# Fitting a nanobody to a tyrosine recombinase domain

How can one binder satisfy a surface that is partly oily and partly charged? On this Tyr recombinase domain-containing protein from Lachnospiraceae, a mostly helical site mixes leucine, phenylalanine and proline with lysine and glutamate. A nanobody must cover the nonpolar patches without stranding the charges. All structures and binding effects here come from computation, not from laboratory measurement.

Target sequence: MNDVKIIVKYRQVVKKTGKTETYNTEELESLNKYLDKMYAETEDTVFLAVKINFLLGLRVGELVALKWEDCKEQSHLHVVREEVRNQETNLYDVVEHTKTNRDRYVILVPKAVAILEKIPKQGSYIFMRNGERITARQIAYVLEKFAERQGMTTKSTHKMRKAYASNLNANGVPLDCIREMLGHSTLSITLGYIYNPLTESETYNLITKAL

Starting nanobody: QVQLVESGGGLVQPGGSLRLSCAASGSDFDISIMGWYRQAPGKQRELVAHIIGTSFTSYADSVKGRFTISRDNAKNTVYLQMNSLKPEDTAVYYCNENGYQDSSFFSSALEVRESWGQGTQVTVSS

A model of the two together, with the target as the first chain:
Amino acid sequence: MNDVKIIVKYRQVVKKTGKTETYNTEELESLNKYLDKMYAETEDTVFLAVKINFLLGLRVGELVALKWEDCKEQSHLHVVREEVRNQETNLYDVVEHTKTNRDRYVILVPKAVAILEKIPKQGSYIFMRNGERITARQIAYVLEKFAERQGMTTKSTHKMRKAYASNLNANGVPLDCIREMLGHSTLSITLGYIYNPLTESETYNLITKAL
Amino acid sequence: QVQLVESGGGLVQPGGSLRLSCAASGSDFDISIMGWYRQAPGKQRELVAHIIGTSFTSYADSVKGRFTISRDNAKNTVYLQMNSLKPEDTAVYYCNENGYQDSSFFSSALEVRESWGQGTQVTVSS
């Protein structure tokens, strides 16, 4: 990111019904400040769970099902289970990924470890509220309240994964590595997650410098 | 400017123990990974152990169960307790710190400052 400045506007490639906007730099800065303030005021680890997921790129069901045993080695997180809705009972279950060979390892960067260090170990799950693990609905509620505060349309929890993938791509991480981190079976799925988070001027300067 | 000062090296017989210390001064990072590397004569420097915070530790397979890394945040000091020492543990042991600032948390433009101590000799021989 040295010595390069251009002005570029994001262009949405696909417009979808509802909350389709992806995160830009200003929104991420605002979200980070909001999460830090709310955690400082409440000590509720749900705010740290939202924050860390921009560094892990997990499905929200995977995030809320994380256990301390999943991060024994500081370099990797083993993603092995997920909260899902049981259509027959209308209850939420935690299901194991290893039965279908869908488990994976995600690189656990130092910023993510620093967040984990703030969390008291109060049970087997990393993110706990009132003696129970947090839920995907509680994550979504944080994003809804942030959007209300900002006067913007709420972004879905899936947009956290898209932001993760797009930041990695913009910084030169190989697409196949991004595919592995997201647990995608093909690159075409991963490409659907990638948007250009750069401004027009940043894009112009990168292309100009490369050619 | 970070200064890392190792101590606690020396000569010890096989099966013995040593405790290395590394005091860091001038370290003002939001995120700090500290640890120990070693270099035996004629070999490449290799990771022995590191720690983030006080609880996230990682060890080389060759030292698991024998060595323990710990950190005293109040003194900004990391320790390596080395038990059941073997001749193959003979090396110069270096303290290391990789530091990060959290000023752009979601940005991938990292400012990483890596610092090394001068090393302390550990010799395990009968």

Numbering runs sequentially along each chain rather than following an antibody scheme. Every replacement is in the binder, and each round is made on, and compared with, the running best.

At the start, the binder's CDR1 and CDR2 loops cover the target's P110 to E117, while CDR3 meets target K111 and a patch around L28, K51 and F54.

## Round 1: Y100K and F105H

How do Y100K and F105H affect the thermodynamic favourability of binding? It is predicted to go down. In CDR3, Y100 rests on target P110 and F105 on target K51, L55, K111 and I115. The variant has no reliable pose, but both replacements put more polar groups into nonpolar contacts. The starting design stays.

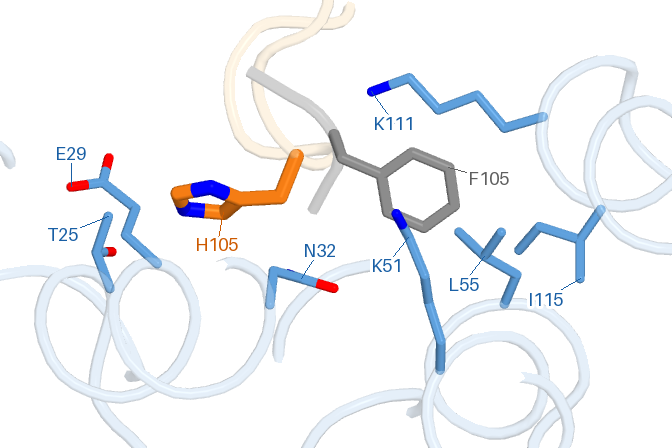
F105H near target K51, L55 and K111, with the old side chain gray, the new one orange and target residues blue. Throughout, dashed lines are the polar contacts of just the one model drawn; the text counts only contacts that most of the models share.

## Round 2: G53T and S104A

Is the G53T, S104A variant going to bind worse? No, it is predicted to bind better, and becomes the running best. In CDR2, G53 only grazes target E117, whereas threonine hydrogen-bonds to it and packs against target A114, probably filling vacant space. A104 keeps serine's backbone hydrogen bond to target K111. Binder D102 gains a salt bridge to that lysine, and F105 shifts toward target L28.

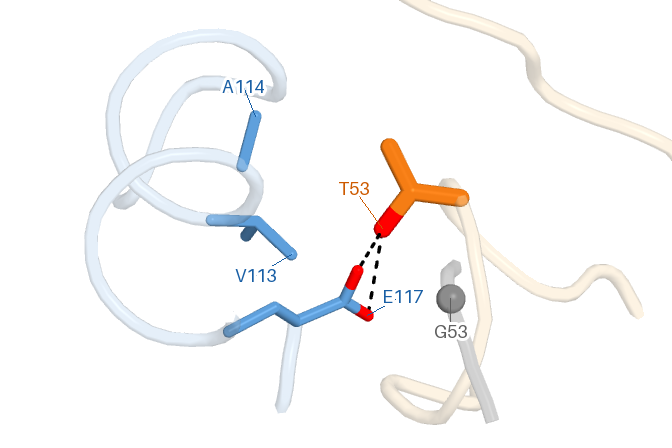
G53T beside target V113, A114 and E117.

## Round 3: I31N and T57Q

Should I prioritize I31N with T57Q? No, predicted binding falls sharply. I31 in CDR1 covers target P110, and the backbone of T57 in CDR2 bonds to target Q74. The variant cannot be placed confidently. Asparagine may be too polar for the proline ring, though T57Q could also be responsible.

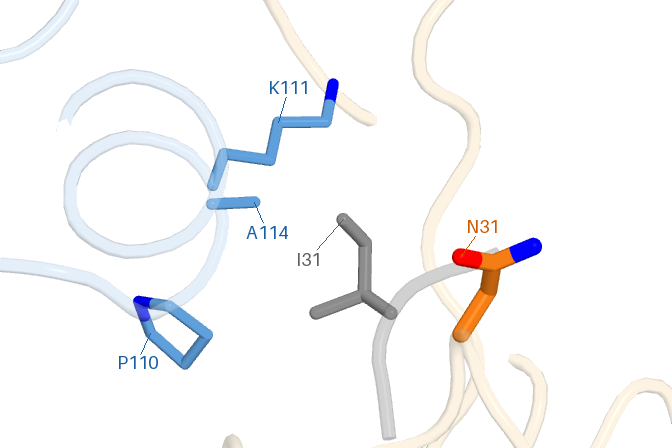
I31N near target P110, K111 and A114.

## Round 4: Y100F and F105D

Are Y100F and F105D likely to reinforce the interaction? No, they likely undermine it severely. Y100 hydrogen-bonds to the backbone of target K111, and phenylalanine lacks its hydroxyl. Aspartate brings charge to where F105 contacts target L28, L31 and F54. No trustworthy pose emerges, so the cost of burying that charge remains an inference.

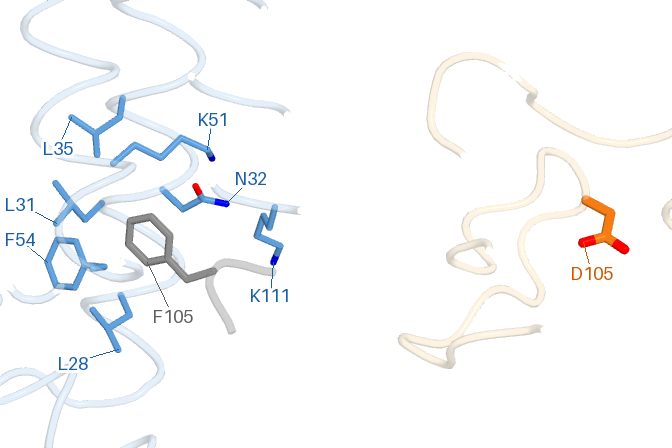
F105D, laid onto the earlier design's pose, among target L28, L31, K51 and F54.

## Round 5: F105L and L110S

What do F105L and L110S do to the favourability of binding? It is computed to go up, and both are carried forward. Leucine gives up target L31 but keeps L28, N32, K51, F54 and the backbone bond to K111. Neighbouring binder F106 gains target L55, so a smaller hydrophobe may let CDR3 settle better. Binder position 110 has no steady contact before or after, and its share is unknown.

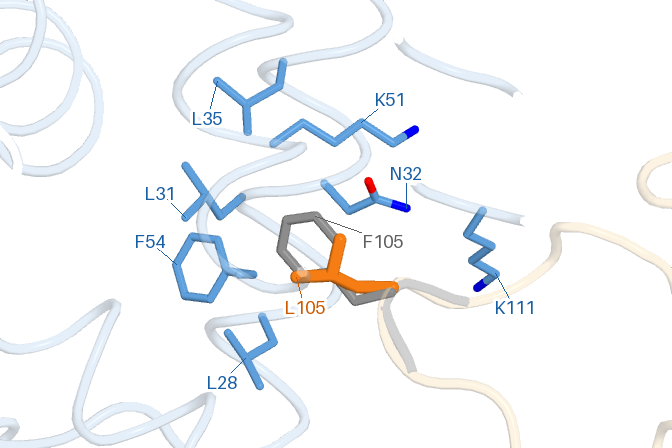
F105L among target L28, N32, K51 and F54.

## Round 6: D102Q and L105P

Will the D102Q, L105P variant bind worse? Yes, far worse by prediction, and its placement is uncertain. Glutamine lacks the charge for D102's salt bridge with target K111. Proline lacks a backbone NH and restricts the loop where L105 bonds to that same lysine. Either could be costly.

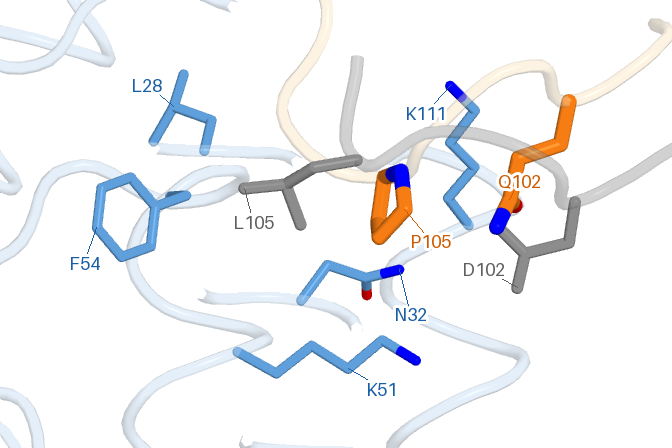
L105P and D102Q near target F54 and K111.

## Round 7: T54S and L105F

Do T54S and L105F deserve priority? No, expected binding drops steeply. Binder T54 bonds to target E117, but S54 makes no lasting contact, and binder S55 loses its E117 bonds too. F105 reaches further, to target L31 and L35, while D102's salt bridge disappears. The extra packing apparently cannot offset the polar losses.

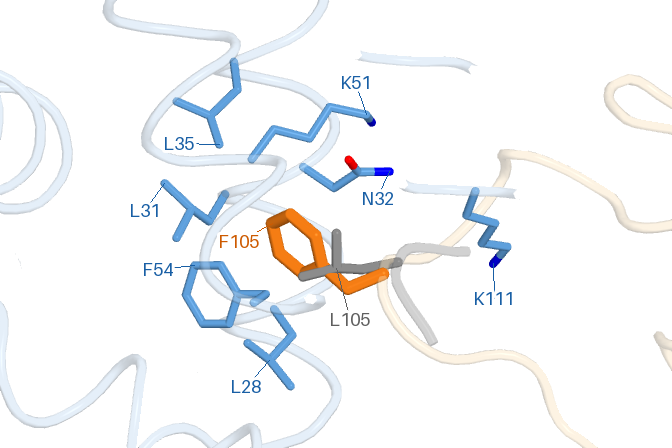
L105F among target L28, L31, L35 and F54.

## Round 8: T54Y and L105W

Is the interaction likely to be strengthened by T54Y and L105W? No, it is likely much weakened. Y54 keeps the backbone bond to target E117 but not threonine's side-chain bond. Tryptophan adds target L31, L35 and L55 and bonds to the K51 backbone. However, binder F106 loses target L55 and D102's salt bridge breaks, suggesting that the bulk displaces neighbours.

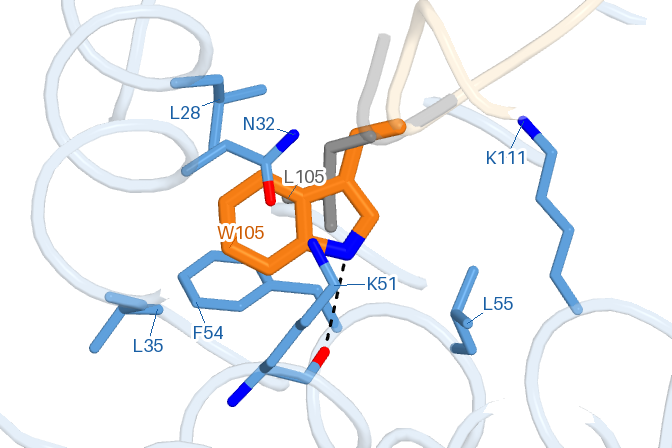
L105W among target L35, K51, F54 and L55.

## Round 9: S55M and A104G

How does binding favourability respond to S55M and A104G? The computed value falls greatly. Binder S55 bonds to target E117 through both backbone and side chain. Methionine trades those bonds for packing on target V113, L116 and E117, probably a poor exchange beside a carboxylate. G104 keeps the backbone bond to target K111 but may loosen CDR3.

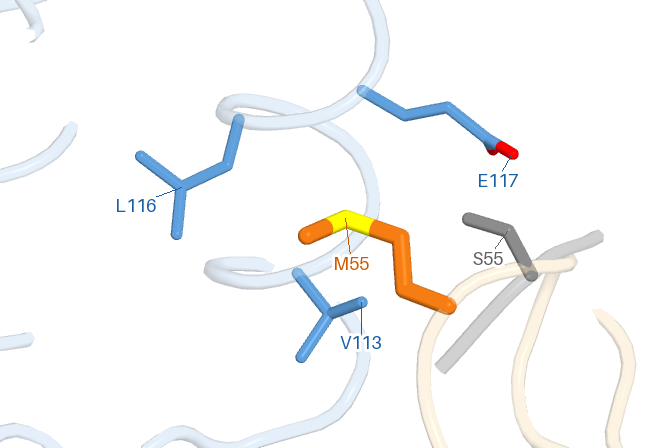
S55M beside target V113, L116 and E117.

## Round 10: I33L and T53V

Is the I33L, T53V variant going to bind worse? No, better in the prediction, so it becomes the running best. Valine swaps threonine's hydroxyl for a methyl, giving up the bond to target E117 and packing across P110, V113, A114 and E117. That broader nonpolar fit plausibly helps, although I33L is not tested alone. In CDR1, L33 merely brushes target P110, which I33 packs against.

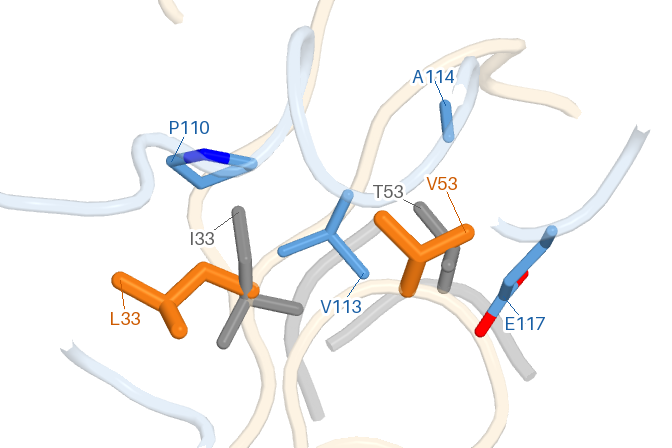
T53V and I33L near target P110, V113, A114 and E117.

## Round 11: S55Q and Y100G

Should S55Q with Y100G be high on my list? No, predicted binding falls a long way. Q55 keeps the backbone bond to target E117 but loses serine's side-chain bond. Glycine removes Y100's packing on target K111, and D102's salt bridge goes as well. The ring may help position that lysine.

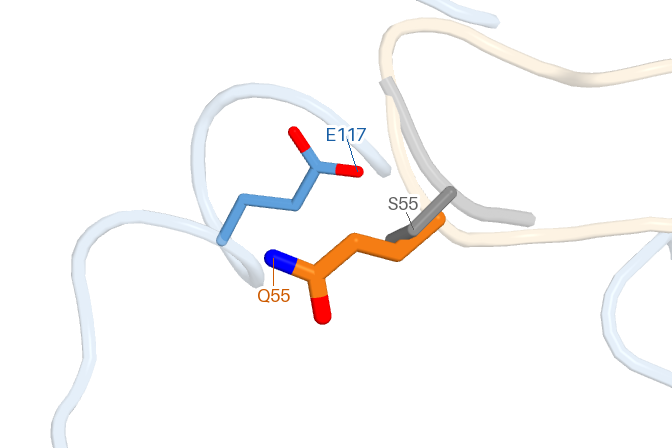
S55Q beside target E117.

## Round 12: L105N and S107M

Are L105N and S107M likely to reinforce the interaction? No, they likely undermine it. Polar N105 touches only target L28, abandoning N32, K51 and F54. M107 exchanges serine's hydrogen bond to target K111 for contacts with L28, F54, A163 and N167. Binder residues 102, 104 and 105 also release K111, which may outweigh methionine's gains.

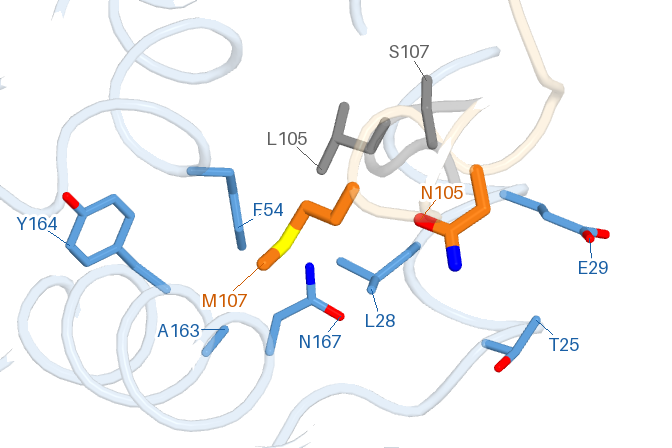
L105N and S107M near target L28, F54, A163 and N167.

## Round 13: A104N and F106I

How is binding favourability affected by A104N and F106I? It is predicted to stay about the same, so the running best stands. N104 retains the backbone bond to target K111. F106 spans target L28, F54, L55, A163 and N167, whereas isoleucine reaches only N167. Binder S103 gains a bond to target N32 and L105 loses its bond to K111. The contacts do not explain why so much lost packing is tolerated.

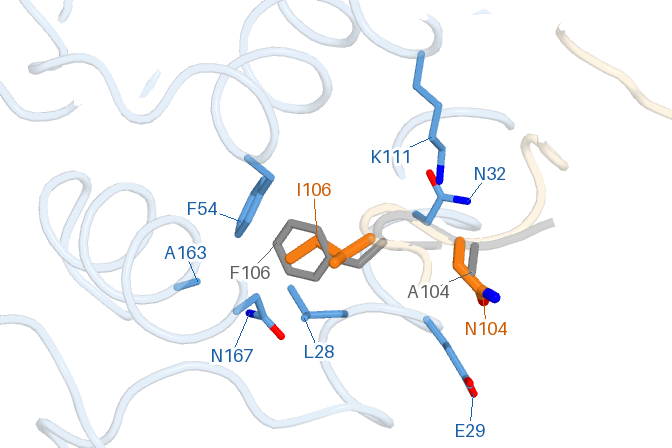
F106I and A104N near target L28, F54, K111 and N167.

## Round 14: V53S and A104D

Will the V53S, A104D variant bind worse? Yes, it is expected to be much worse, with no dependable pose. Serine is smaller and more polar than the valine covering target P110, V113 and A114. Aspartate adds charge where A104 bonds to target K111 through its backbone, and having that lysine nearby does not rescue the pair.

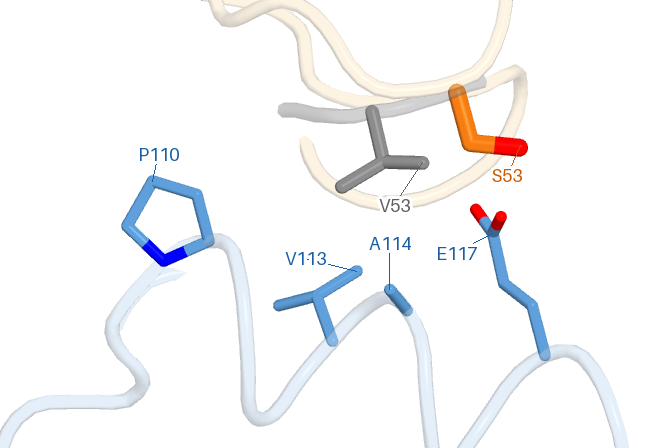
V53S, laid onto the earlier design's pose, near target P110, V113 and A114.

## Round 15: V53S and F56S

Should I make the V53S, F56S variant first? No, computed binding drops heavily. Binder F56 lies against target Q74, L108, V113 and L116, adjoining the patch under V53. The binding geometry is unresolved, but two serines presumably strip away much of CDR2's hydrophobic face.

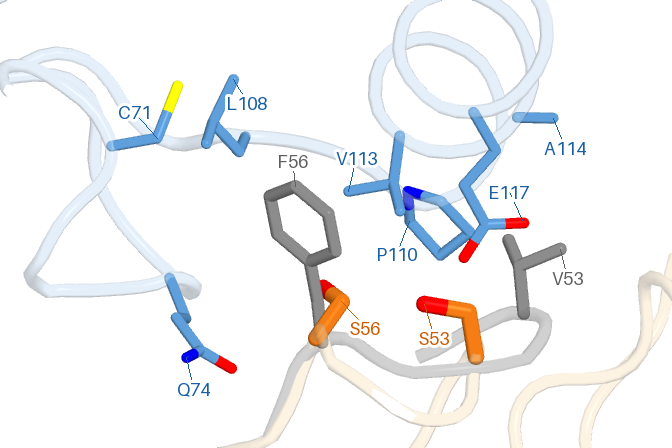
F56S and V53S, laid onto the earlier design's pose, near target Q74, L108 and V113.

## Round 16: V53G and L105F

Are V53G and L105F likely to strengthen the interaction? No, they likely weaken it. Glycine gives up valine's packing and just skims target E117, while binder T54 and S55 each lose a bond to that glutamate. F105 spreads to target L28, L31 and L35 but loses the backbone bond to K111. Again, broader packing comes with fewer polar links.

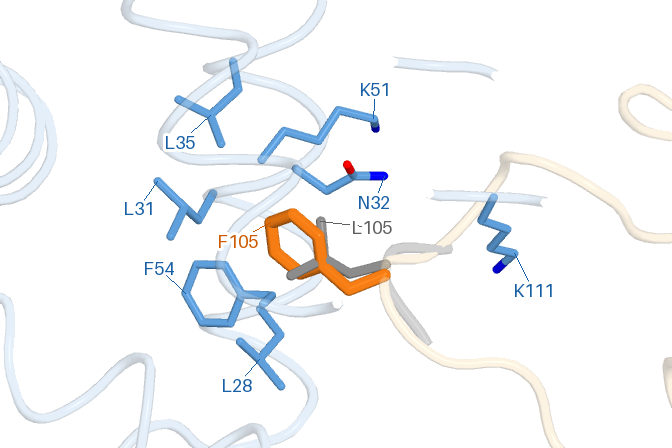
L105F among target L31, L35, F54 and K111.

## Round 17: I52L and S107G

What happens to binding favourability with I52L and S107G? It is predicted to plunge, and no convincing pose is found. I52 in CDR2 fits against target S75, P110 and V113, and leucine branches differently. Glycine removes the hydroxyl with which S107 bonds to target K111. The two effects cannot be separated.

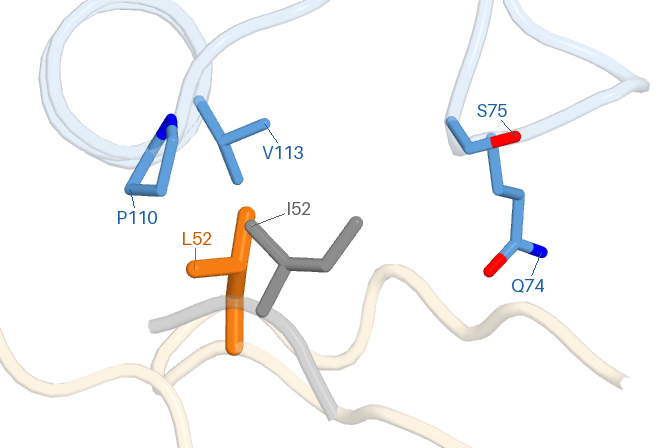
I52L, laid onto the earlier design's pose, near target S75, P110 and V113.

## Round 18: I52L and A104Q

Is the I52L, A104Q variant going to bind worse? Yes, far worse in the model. Q104 preserves the backbone bond to target K111. L52 keeps target P110 and V113 but loses S75, and binder V53 comes away from target P110, V113 and A114. Both I52L variants fare badly, hinting that isoleucine's shape helps seat its neighbour.

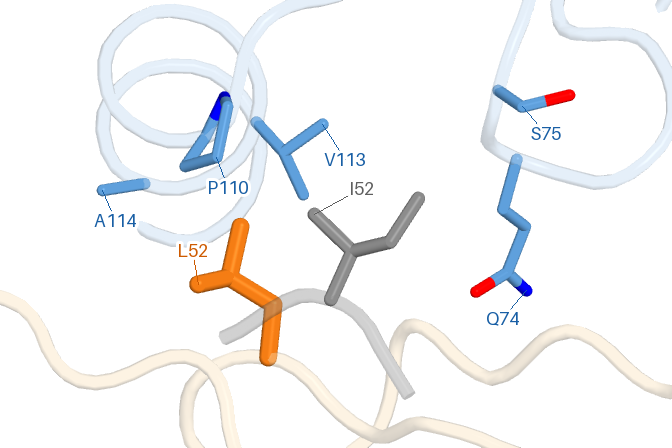
I52L near target S75, P110, V113 and A114.

## The overall best

The round 10 design is the overall best, carrying I33L, G53V, S104A, F105L and L110S. It is predicted to bind far better than the start, with moderate confidence in its interface.

Final nanobody: QVQLVESGGGLVQPGGSLRLSCAASGSDFDISLMGWYRQAPGKQRELVAHIIVTSFTSYADSVKGRFTISRDNAKNTVYLQMNSLKPEDTAVYYCNENGYQDSALFSSASEVRESWGQGTQVTVSS

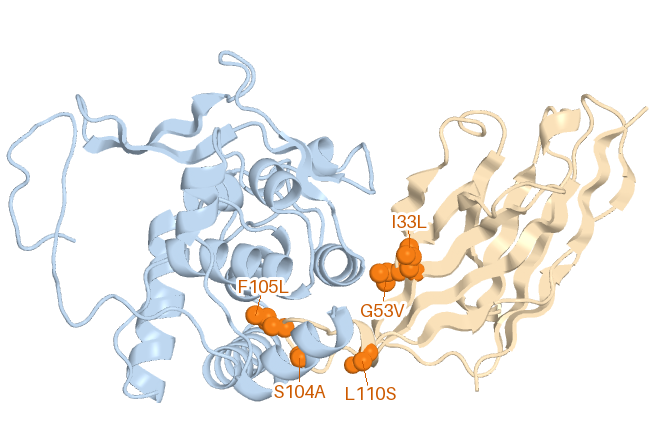
The final complex, with the target pale blue, the binder pale orange and side chains that differ from the start as orange spheres.

## What this target wants

Because replacements come in pairs, preferences at single positions are inferences. Around target P110 to L116, the predictions favor a fitted hydrophobic face of binder I31, I52, V53 and F56. Alongside it, they favor small hydroxyl residues, binder T54 and S55, bonding to target E117, with T57 bonding to target Q74.

At target K111, they favor binder Y100 for packing, D102 for a salt bridge, S107 for a hydrogen bond, and backbone bonds from positions 104 and 105. Alanine suits 104, and asparagine appears tolerable. Against target K51 and F54, a medium hydrophobe, leucine, is favored at binder 105. F106 packs widely but may be replaceable.

The predictions argue against polar residues, proline or large rings at binder 105, serine or glycine at 53, leucine at 52, and gaining packing at the expense of bonds to target K111 and E117.